Changes to an antibody Fv modelled against an SseB family protein

The target is an SseB family protein from Carbonactinospora thermoautotrophica: MSETGPEGLQNSMEAALARLVDGGDHLEFLQALAGSEVLLPQPEGHGEQTVLPIMQEQDGQQFIPAFTSTERLAEAGLADQEVVAVGGAELGAHWPADPLPLTLNPGSEISVAVPPEAMRALPNLLGS

The starting Fv, numbered sequentially along each chain: VH: QVQLQQSGSELVRPGASVKLSCKASGYTFTRYAMHWVKQRPGQGLEWIGTIFPRNGKIYYDEKFKNKATLTVDTSSSTAFMQLSSLTSEDSAVYFCTRTLGGQTLSERLDYWGQGTLVTVSA VL: QAVVTQESALTTSPGETVTLTCRSSTGTVYELLFANWVQEKPDHFFTGLIGDFFERVPGVPARFSGSLIGHKAALTITGAQTEDESVYFCALRHDNILVFGGGTKLTVL

Co-folded model of the target and the binder:
Amino acid sequence: MSETGPEGLQNSMEAALARLVDGGDHLEFLQALAGSEVLLPQPEGHGEQTVLPIMQEQDGQQFIPAFTSTERLAEAGLADQEVVAVGGAELGAHWPADPLPLTLNPGSEISVAVPPEAMRALPNLLGS
Amino acid sequence: QVQLQQSGSELVRPGASVKLSCKASGYTFTRYAMHWVKQRPGQGLEWIGTIFPRNGKIYYDEKFKNKATLTVDTSSSTAFMQLSSLTSEDSAVYFCTRTLGGQTLSERLDYWGQGTLVTVSA
Amino acid sequence: QAVVTQESALTTSPGETVTLTCRSSTGTVYELLFANWVQEKPDHFFTGLIGDFFERVPGVPARFSGSLIGHKAALTITGAQTEDESVYFCALRHDNILVFGGGTKLTVL
Repeated sequence: MSETGPEGLQNSMEAALARLVDGGDHLEFLQALAGSEVLLPQPEGHGEQTVLPIMQEQDGQQFIPAFTSTERLAEAGLADQEVVAVGGAELGAHWPADPLPLTLNPGSEISVAVPPEAMRALPNLLGS
Repeated sequence: QVQLQQSGSELVRPGASVKLSCKASGYTFTRYAMHWVKQRPGQGLEWIGTIFPRNGKIYYDEKFKNKATLTVDTSSSTAFMQLSSLTSEDSAVYFCTRTLGGQTLSERLDYWGQGTLVTVSA
Repeated sequence: QAVVTQESALTTSPGETVTLTCRSSTGTVYELLFANWVQEKPDHFFTGLIGDFFERVPGVPARFSGSLIGHKAALTITGAQTEDESVYFCALRHDNILVFGGGTKLTVL
């Protein structure tokens, strides 16, 4: 049985995510995301521009993955994956019009899907 | 085929207690928060409280903290609400409804139980 | 405790567009992103229409949509049908508390 307590959490963003999963306030979580950096996997040969990669769930639904720590990347089998750290508010400011959700830590017990409208709201929550 | 099947109507005396049930089927019970809502005739809806079956966390409306007690039995996928020290003000239809907890920010009050009528009669 | 305010009643006709609104006495604009809309049909039959972030509940007709208009959450019915005659409640989340509005009775004549 895997640990679900605080010893498995790597930073304050993961703590906020764990609280959300356990019934925490959604606005509190969005404020934390706006003020935090997340890790975006970058495809090979991406050049100098940050790319929003697309992954697919087993049911065919598509999403943009992001990770709250290198440990979550490793759990997803992406330990050697090139990543870029991006602030949540910055990511939201540039969220594409073609609306895929962001999924934090896909496949993890501390995973959440963030709808496009929530992502676009993040710049307005920074500094709240 | 999500269903929230509520227990049958109750006719009770003032001062008694009653325990209402809401049996969930067609989904993973522990992934969803369960909400309890009161509706008196000709009145709007009053939120009573919310229970998260995964960890047992509960939030109550202040008006119901000393009236309602929320519990769950995860092995039977059933939520319960006990109403204590009943008065005529507690005569109402009581509903359970769910939202997805913790797996997505996009929650919704999508499914509702059919309601349980409680009548408090002297 | 926050007060959630809706129009008490609205009248429309088949084919018209009608908008119901919902505001909070203490909520920020951002909390309106979590507004839920619920329909009460006769005999206390409740169903969800619109969830968080204006997402339509699966199976709900496309004529129902949620949005923000100024400092209010809004439910718009584009091309109202006679079967849309119902009471509509909004529910807002505020500090882990769920607060229902008083409901809007929609009459379709």

All structures and effects on binding described here are computational predictions, not measurements.

Trial 1. Heavy-chain Y59F/S106T removes a hydroxyl in CDR-H2 and adds a methyl group in CDR-H3. Neither original residue has known contacts, because the starting design cannot be placed reliably on the target. The variant is expected to be a weaker binder. Its placement is also uncertain, and the starting design remains the incumbent.

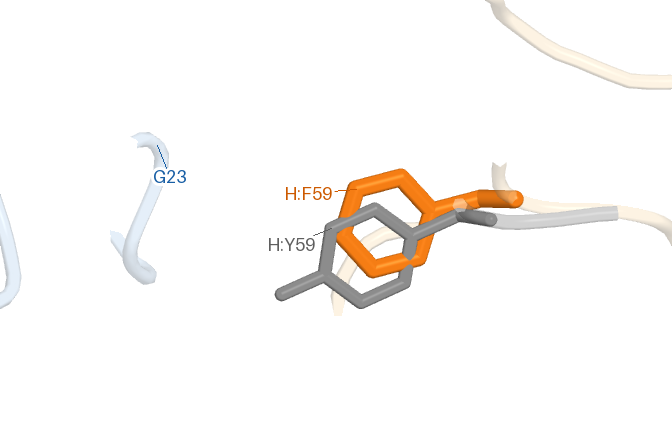
Heavy-chain Y59F is shown with target Gly23, with the old side chain in gray, the new one in orange and target residues in blue. The close-ups each come from a single predicted structure, whose polar contacts are dashed; the text follows the consensus of the predictions, so the two can differ.

Trial 2. Heavy-chain G102A/E107D gives a CDR-H3 glycine a methyl group and shortens an acidic side chain in the same loop, both without established partners. A weaker binder is expected. The binding mode stays unresolved, and neither change can be blamed individually.

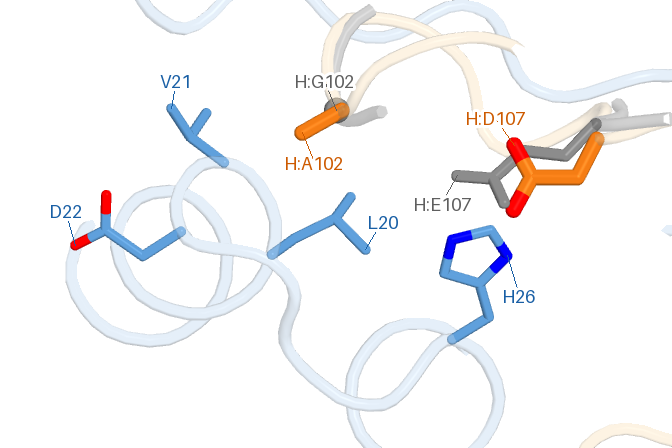
Heavy-chain G102A/E107D is shown with target Leu20, Val21, Asp22 and His26.

Trial 3. Heavy-chain N55Y replaces a small CDR-H2 amide, whose contacts are unknown, with an aromatic ring. This too is expected to be a weaker binder than the incumbent. No dependable complex emerges to explain why.

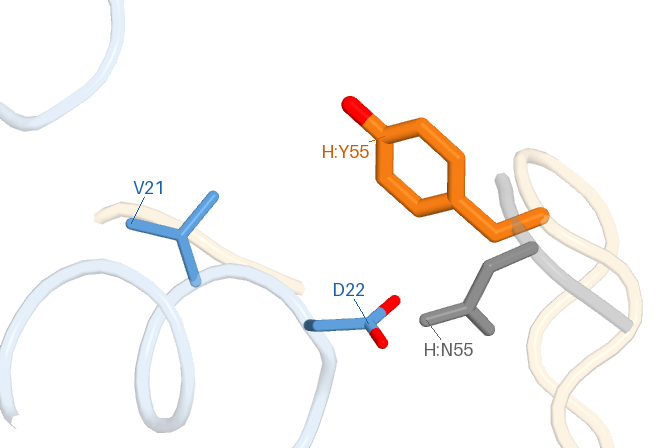
Heavy-chain N55Y is shown with target Val21 and Asp22.

Trial 4. Heavy-chain E107D is tried alone, keeping the charge of the unplaced glutamate but shortening its reach. The expectation is again a weaker binder, with no settled interface from which to infer a cause.

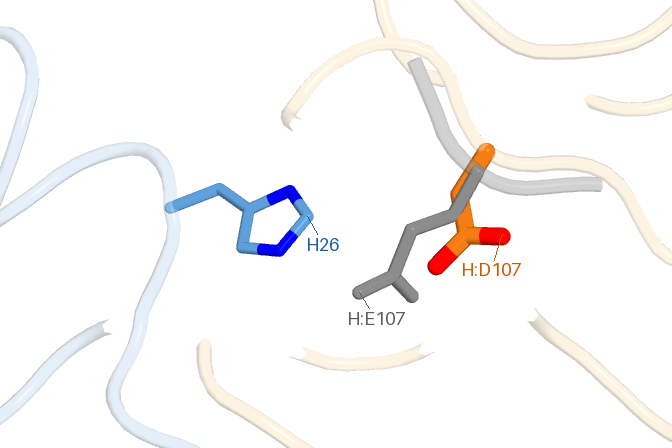
Heavy-chain E107D is shown with target His26.

Trial 5. Heavy-chain F52L/G102L puts leucine in place of a CDR-H2 aromatic ring and a CDR-H3 glycine, neither with defined contacts. The pair is expected to give a weaker binder. Its position on the target remains uncertain, and the starting design is kept.

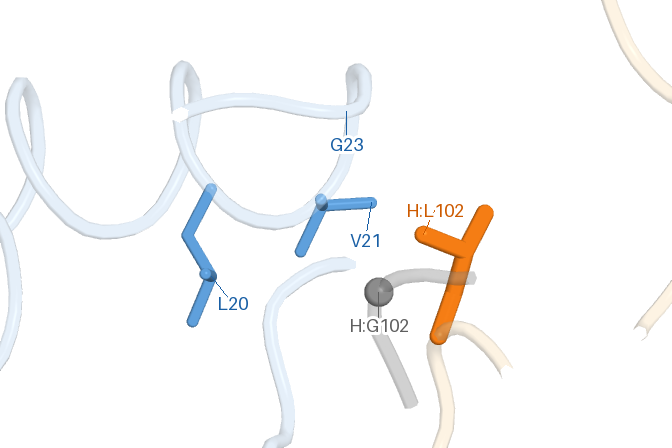
Heavy-chain G102L is shown with target Leu20, Val21 and Gly23.

Trial 6. Heavy-chain Q103R/L105V introduces a long basic side chain and a compact β-branched one at CDR-H3 positions with no assigned partners so far. The result is expected to be a stronger binder and becomes the incumbent. An interface now appears: Arg103 hydrogen-bonds to the backbone of target Glu109, while Val105 packs against target Leu20, Phe29, Leu30 and Val114 and bonds through its backbone to His26. Both residues also pair backbone to backbone with target Ala113. The loop probably docks along this strand, with valine suiting both an extended backbone and the adjacent hydrophobic patch, although the two changes cannot be credited separately.

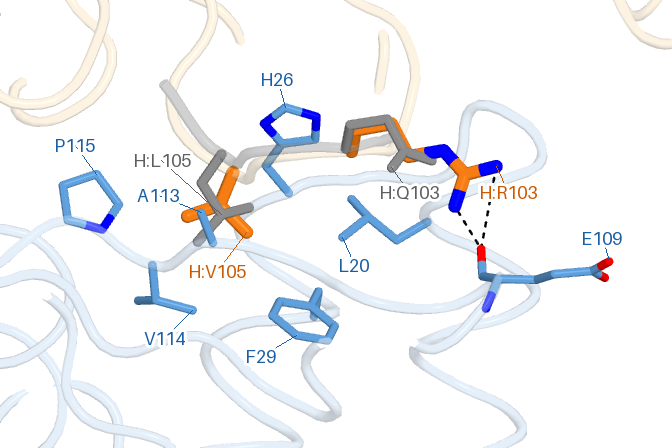
Heavy-chain Q103R/L105V is shown with target Leu20, His26, Phe29, Glu109, Ala113, Val114 and Pro115.

Trial 7. Heavy-chain G102L/E107L makes two CDR-H3 positions hydrophobic. Gly102 only grazes target Leu20, Val21 and Val112, whereas Glu107 packs against and hydrogen-bonds to target His26. This design is expected to be a much weaker binder. It no longer docks convincingly, perhaps because leucine crowds position 102, because His26 loses its polar partner, or both.

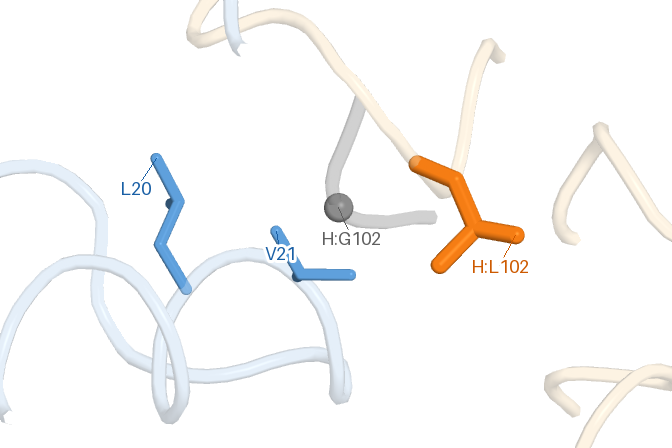
Heavy-chain G102L is shown with target Leu20 and Val21.

Trial 8. Heavy-chain T104R replaces the threonine that hydrogen-bonds to the backbone of target Ala113. Compared with the incumbent, a weaker binder is expected. The defined binding mode disappears, suggesting that a long, charged side chain fits poorly between the residues that pair with the target strand.

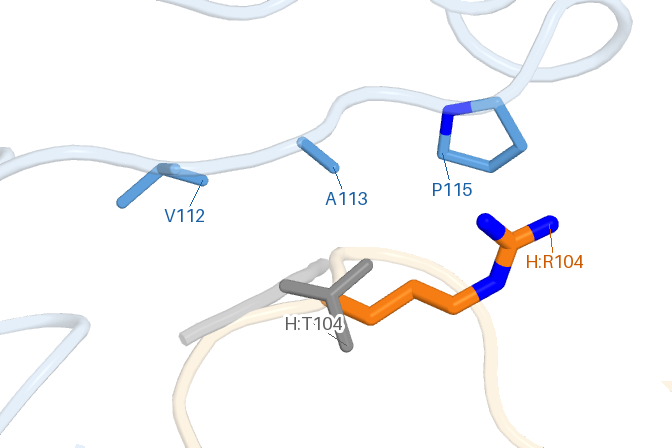
Heavy-chain T104R is shown with target Val112, Ala113 and Pro115.

Trial 9. Heavy-chain L100P is combined with light-chain Y30D. Leu100, in CDR-H3, has no persistent target contact; Tyr30, in CDR-L1, packs against target Leu27, Asn124 and Leu125 and hydrogen-bonds to the Asn124 backbone. The combination is expected to be a stronger binder, and both changes are carried forward. Pro100 also stays clear of the target, Asp30 retains only the Leu125 contact, and light-chain Phe34 gains packing on target Leu30. These contacts do not readily explain the improvement, though proline may stiffen CDR-H3 or the smaller aspartate may let the light chain settle differently.

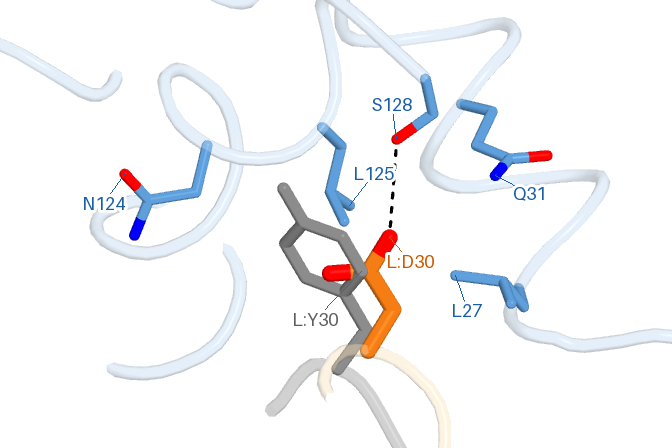
Light-chain Y30D is shown with target Leu27, Gln31, Asn124, Leu125 and Ser128.

Trial 10. Heavy-chain S106N accompanies light-chain F34L. Ser106 rests on target Pro115, and Phe34, in CDR-L1, covers target His26, Leu27 and Leu30. The variant is expected to be about as strong a binder as the incumbent, which stays. Asn106 keeps the Pro115 contact, but Leu34 reaches only Leu27. Light-chain Asp30, Phe53 and Glu55 gain contacts with target Gln31, Ala121 and Glu117, respectively, while heavy-chain Arg54 loses its salt bridge to target Asp22 and Val105 leaves Pro115. Gains and losses appear to cancel.

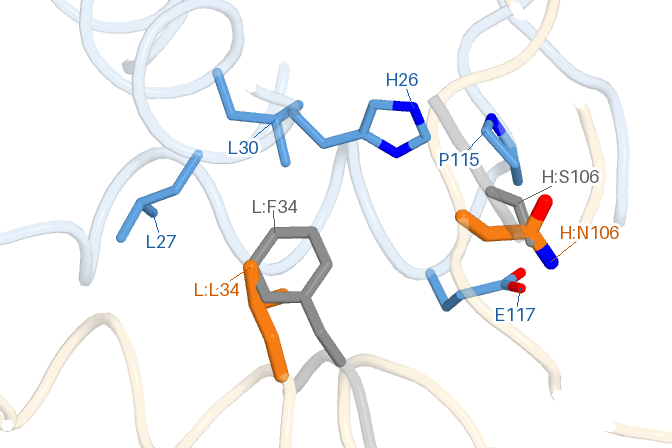
Light-chain F34L and heavy-chain S106N are shown with target His26, Leu27, Leu30, Pro115 and Glu117.

Trial 11. Heavy-chain E107D returns, now in a design where Glu107 packs against target His26. This time a stronger binder is expected, and it becomes the incumbent. Asp107 preserves the packing, and light-chain Asn96 gains a hydrogen bond to the backbone of target Gly23. The shorter acid may let neighbouring CDR-L3 approach more closely. The contrast with trial 4 suggests that this benefit depends on the changes adopted since.

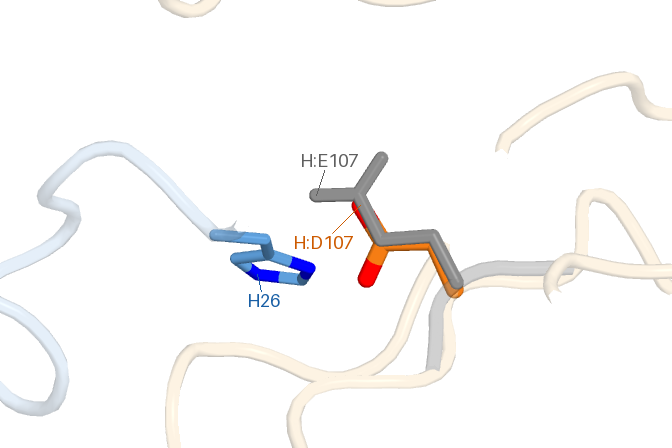
Heavy-chain E107D is shown with target His26.

Trial 12. Heavy-chain T104N substitutes an amide for the threonine bonded to the backbone of target Ala113. Neither a stronger nor a weaker binder is expected, so threonine stays. Asn104 merely brushes target His26, Ala113 and Pro115, and light-chain Asp95 and Asn96 lose their hydrogen bonds to target Asp25 and Gly23. Taken with trial 8, this suggests that modest size matters more at position 104 than the particular hydrogen bond.

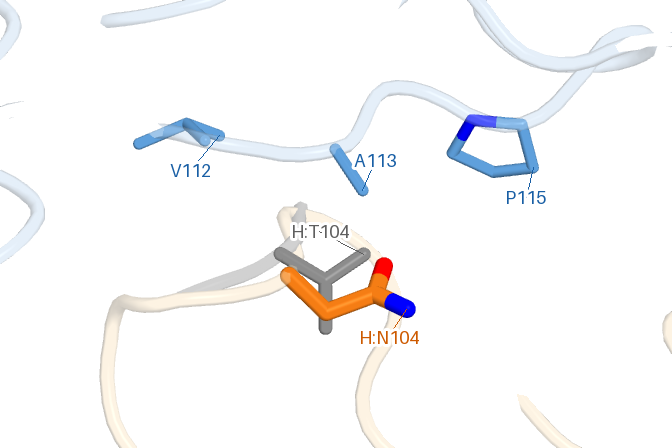
Heavy-chain T104N is shown with target Val112, Ala113 and Pro115.

Trial 13. Heavy-chain G102R is paired with light-chain D95E. Gly102 lightly touches target Leu20, Val21 and Val112; Asp95, in CDR-L3, bonds through its backbone to target Asp25 despite their like charges. The outcome is expected to be a far weaker binder. Arg102 packs on Val21 and Glu95 keeps the backbone bond, but heavy-chain Asn55 loses its bond to the target Asp22 backbone and Val105 loses its packing on target Pro115. Arginine's bulk may displace the heavy-chain loops, although the glutamate could also contribute.

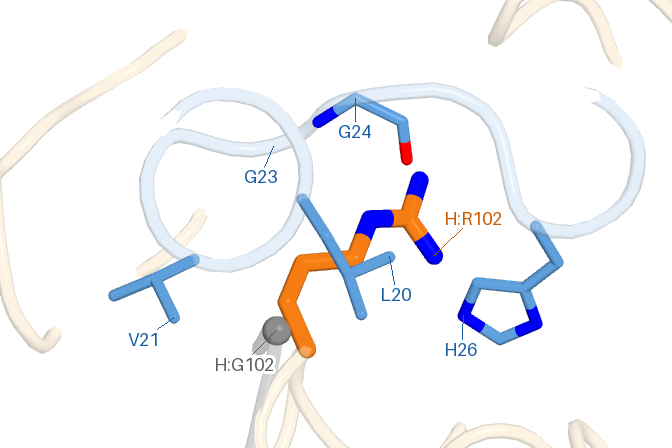
Heavy-chain G102R is shown with target Leu20, Val21, Gly23, Gly24 and His26.

Trial 14. Heavy-chain G102N joins light-chain N96V, altering the glycine that skims target Leu20, Val21 and Val112 and the CDR-L3 asparagine bonded to the target Gly23 backbone. A much stronger binder is expected, and this design becomes the incumbent. Asn102 packs on Val21 and hydrogen-bonds to its backbone, heavy-chain Arg103 also reaches Val21, and Val96 lies against Gly23. CDR-H2 exchanges contacts: Lys57 forms a salt bridge with target Asp22 and Tyr59 bonds to that residue's backbone, while Arg54 releases Val21 and Asp22, and Phe52 leaves Gly23. A small amide plausibly suits the exposed backbone at this helix end, and valine the surface of a glycine, but their contributions are not separated.

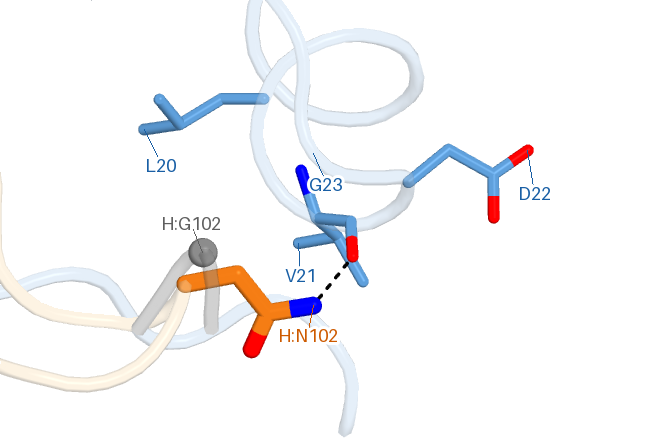
Heavy-chain G102N is shown with target Leu20, Val21, Asp22 and Gly23.

Trial 15. Light-chain R93S shortens a CDR-L3 arginine that makes only glancing contact with target Gly23, Asp25 and His26. The change is expected to produce a much weaker binder and is not kept. Ser93 has no lasting target contact, heavy-chain Asn102 loses its hold on target Val21, and Tyr59 loses its bond to target Asp22. New contacts from heavy-chain Phe52, Arg54 and Asn55 apparently fail to compensate. Arg93 may support the surrounding loops or offset the negative charge near target Asp25.

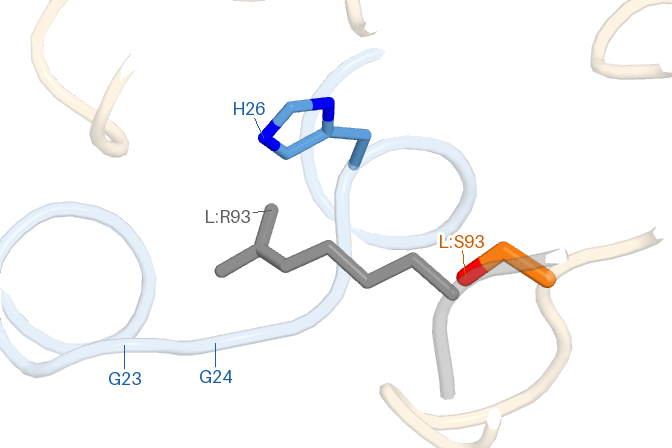
Light-chain R93S is shown with target Gly23, Gly24 and His26.

The best design overall comes from trial 14 and carries heavy-chain L100P/G102N/Q103R/L105V/E107D and light-chain Y30D/N96V. It has a confidently modelled interface and is expected to be a far stronger binder than the starting Fv.

Its sequence is: VH: QVQLQQSGSELVRPGASVKLSCKASGYTFTRYAMHWVKQRPGQGLEWIGTIFPRNGKIYYDEKFKNKATLTVDTSSSTAFMQLSSLTSEDSAVYFCTRTPGNRTVSDRLDYWGQGTLVTVSA VL: QAVVTQESALTTSPGETVTLTCRSSTGTVDELLFANWVQEKPDHFFTGLIGDFFERVPGVPARFSGSLIGHKAALTITGAQTEDESVYFCALRHDVILVFGGGTKLTVL

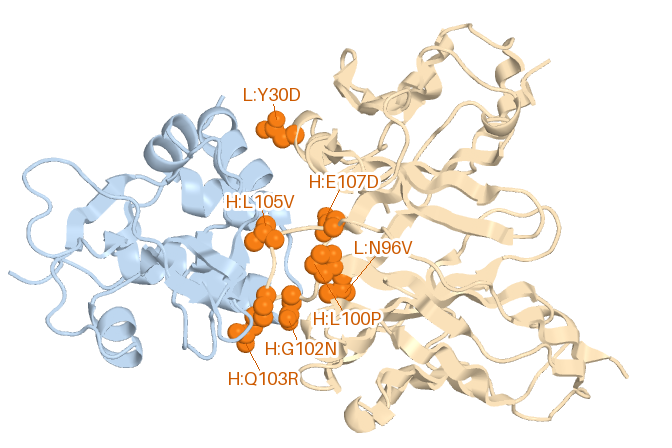
The final complex is shown with the target in pale blue, the binder in pale orange and the side chains that differ from the start as orange spheres.

Against this target, the predictions favor a CDR-H3 that pairs its backbone with target Ala113. Heavy-chain Arg103 supplies hydrogen bonds to the backbone of target Glu109 and Ser111, and compact, hydrophobic Val105 sits against target His26, Phe29, Leu30 and Val114. Between them, position 104 suits a small polar residue beside target Pro115. A short acid at heavy-chain 107 is preferred for His26 once the loop is docked.

Around target Val21 to Gly23, the favored arrangement has a small amide at heavy-chain 102 and valine at light-chain 96, with heavy-chain Lys57 and Tyr59 meeting the charge and backbone of Asp22. Light-chain Phe34 and Phe53 cover the helical surface that includes target Leu27, Leu30 and Ala121, though the ring at 34 appears replaceable.

The predictions argue against arginine at heavy-chain 104 and, less certainly because they are tested only in pairs, leucine or arginine at 102 and leucine at 107. They also favor keeping light-chain Arg93, whose importance is much greater than its slight contact with the target suggests.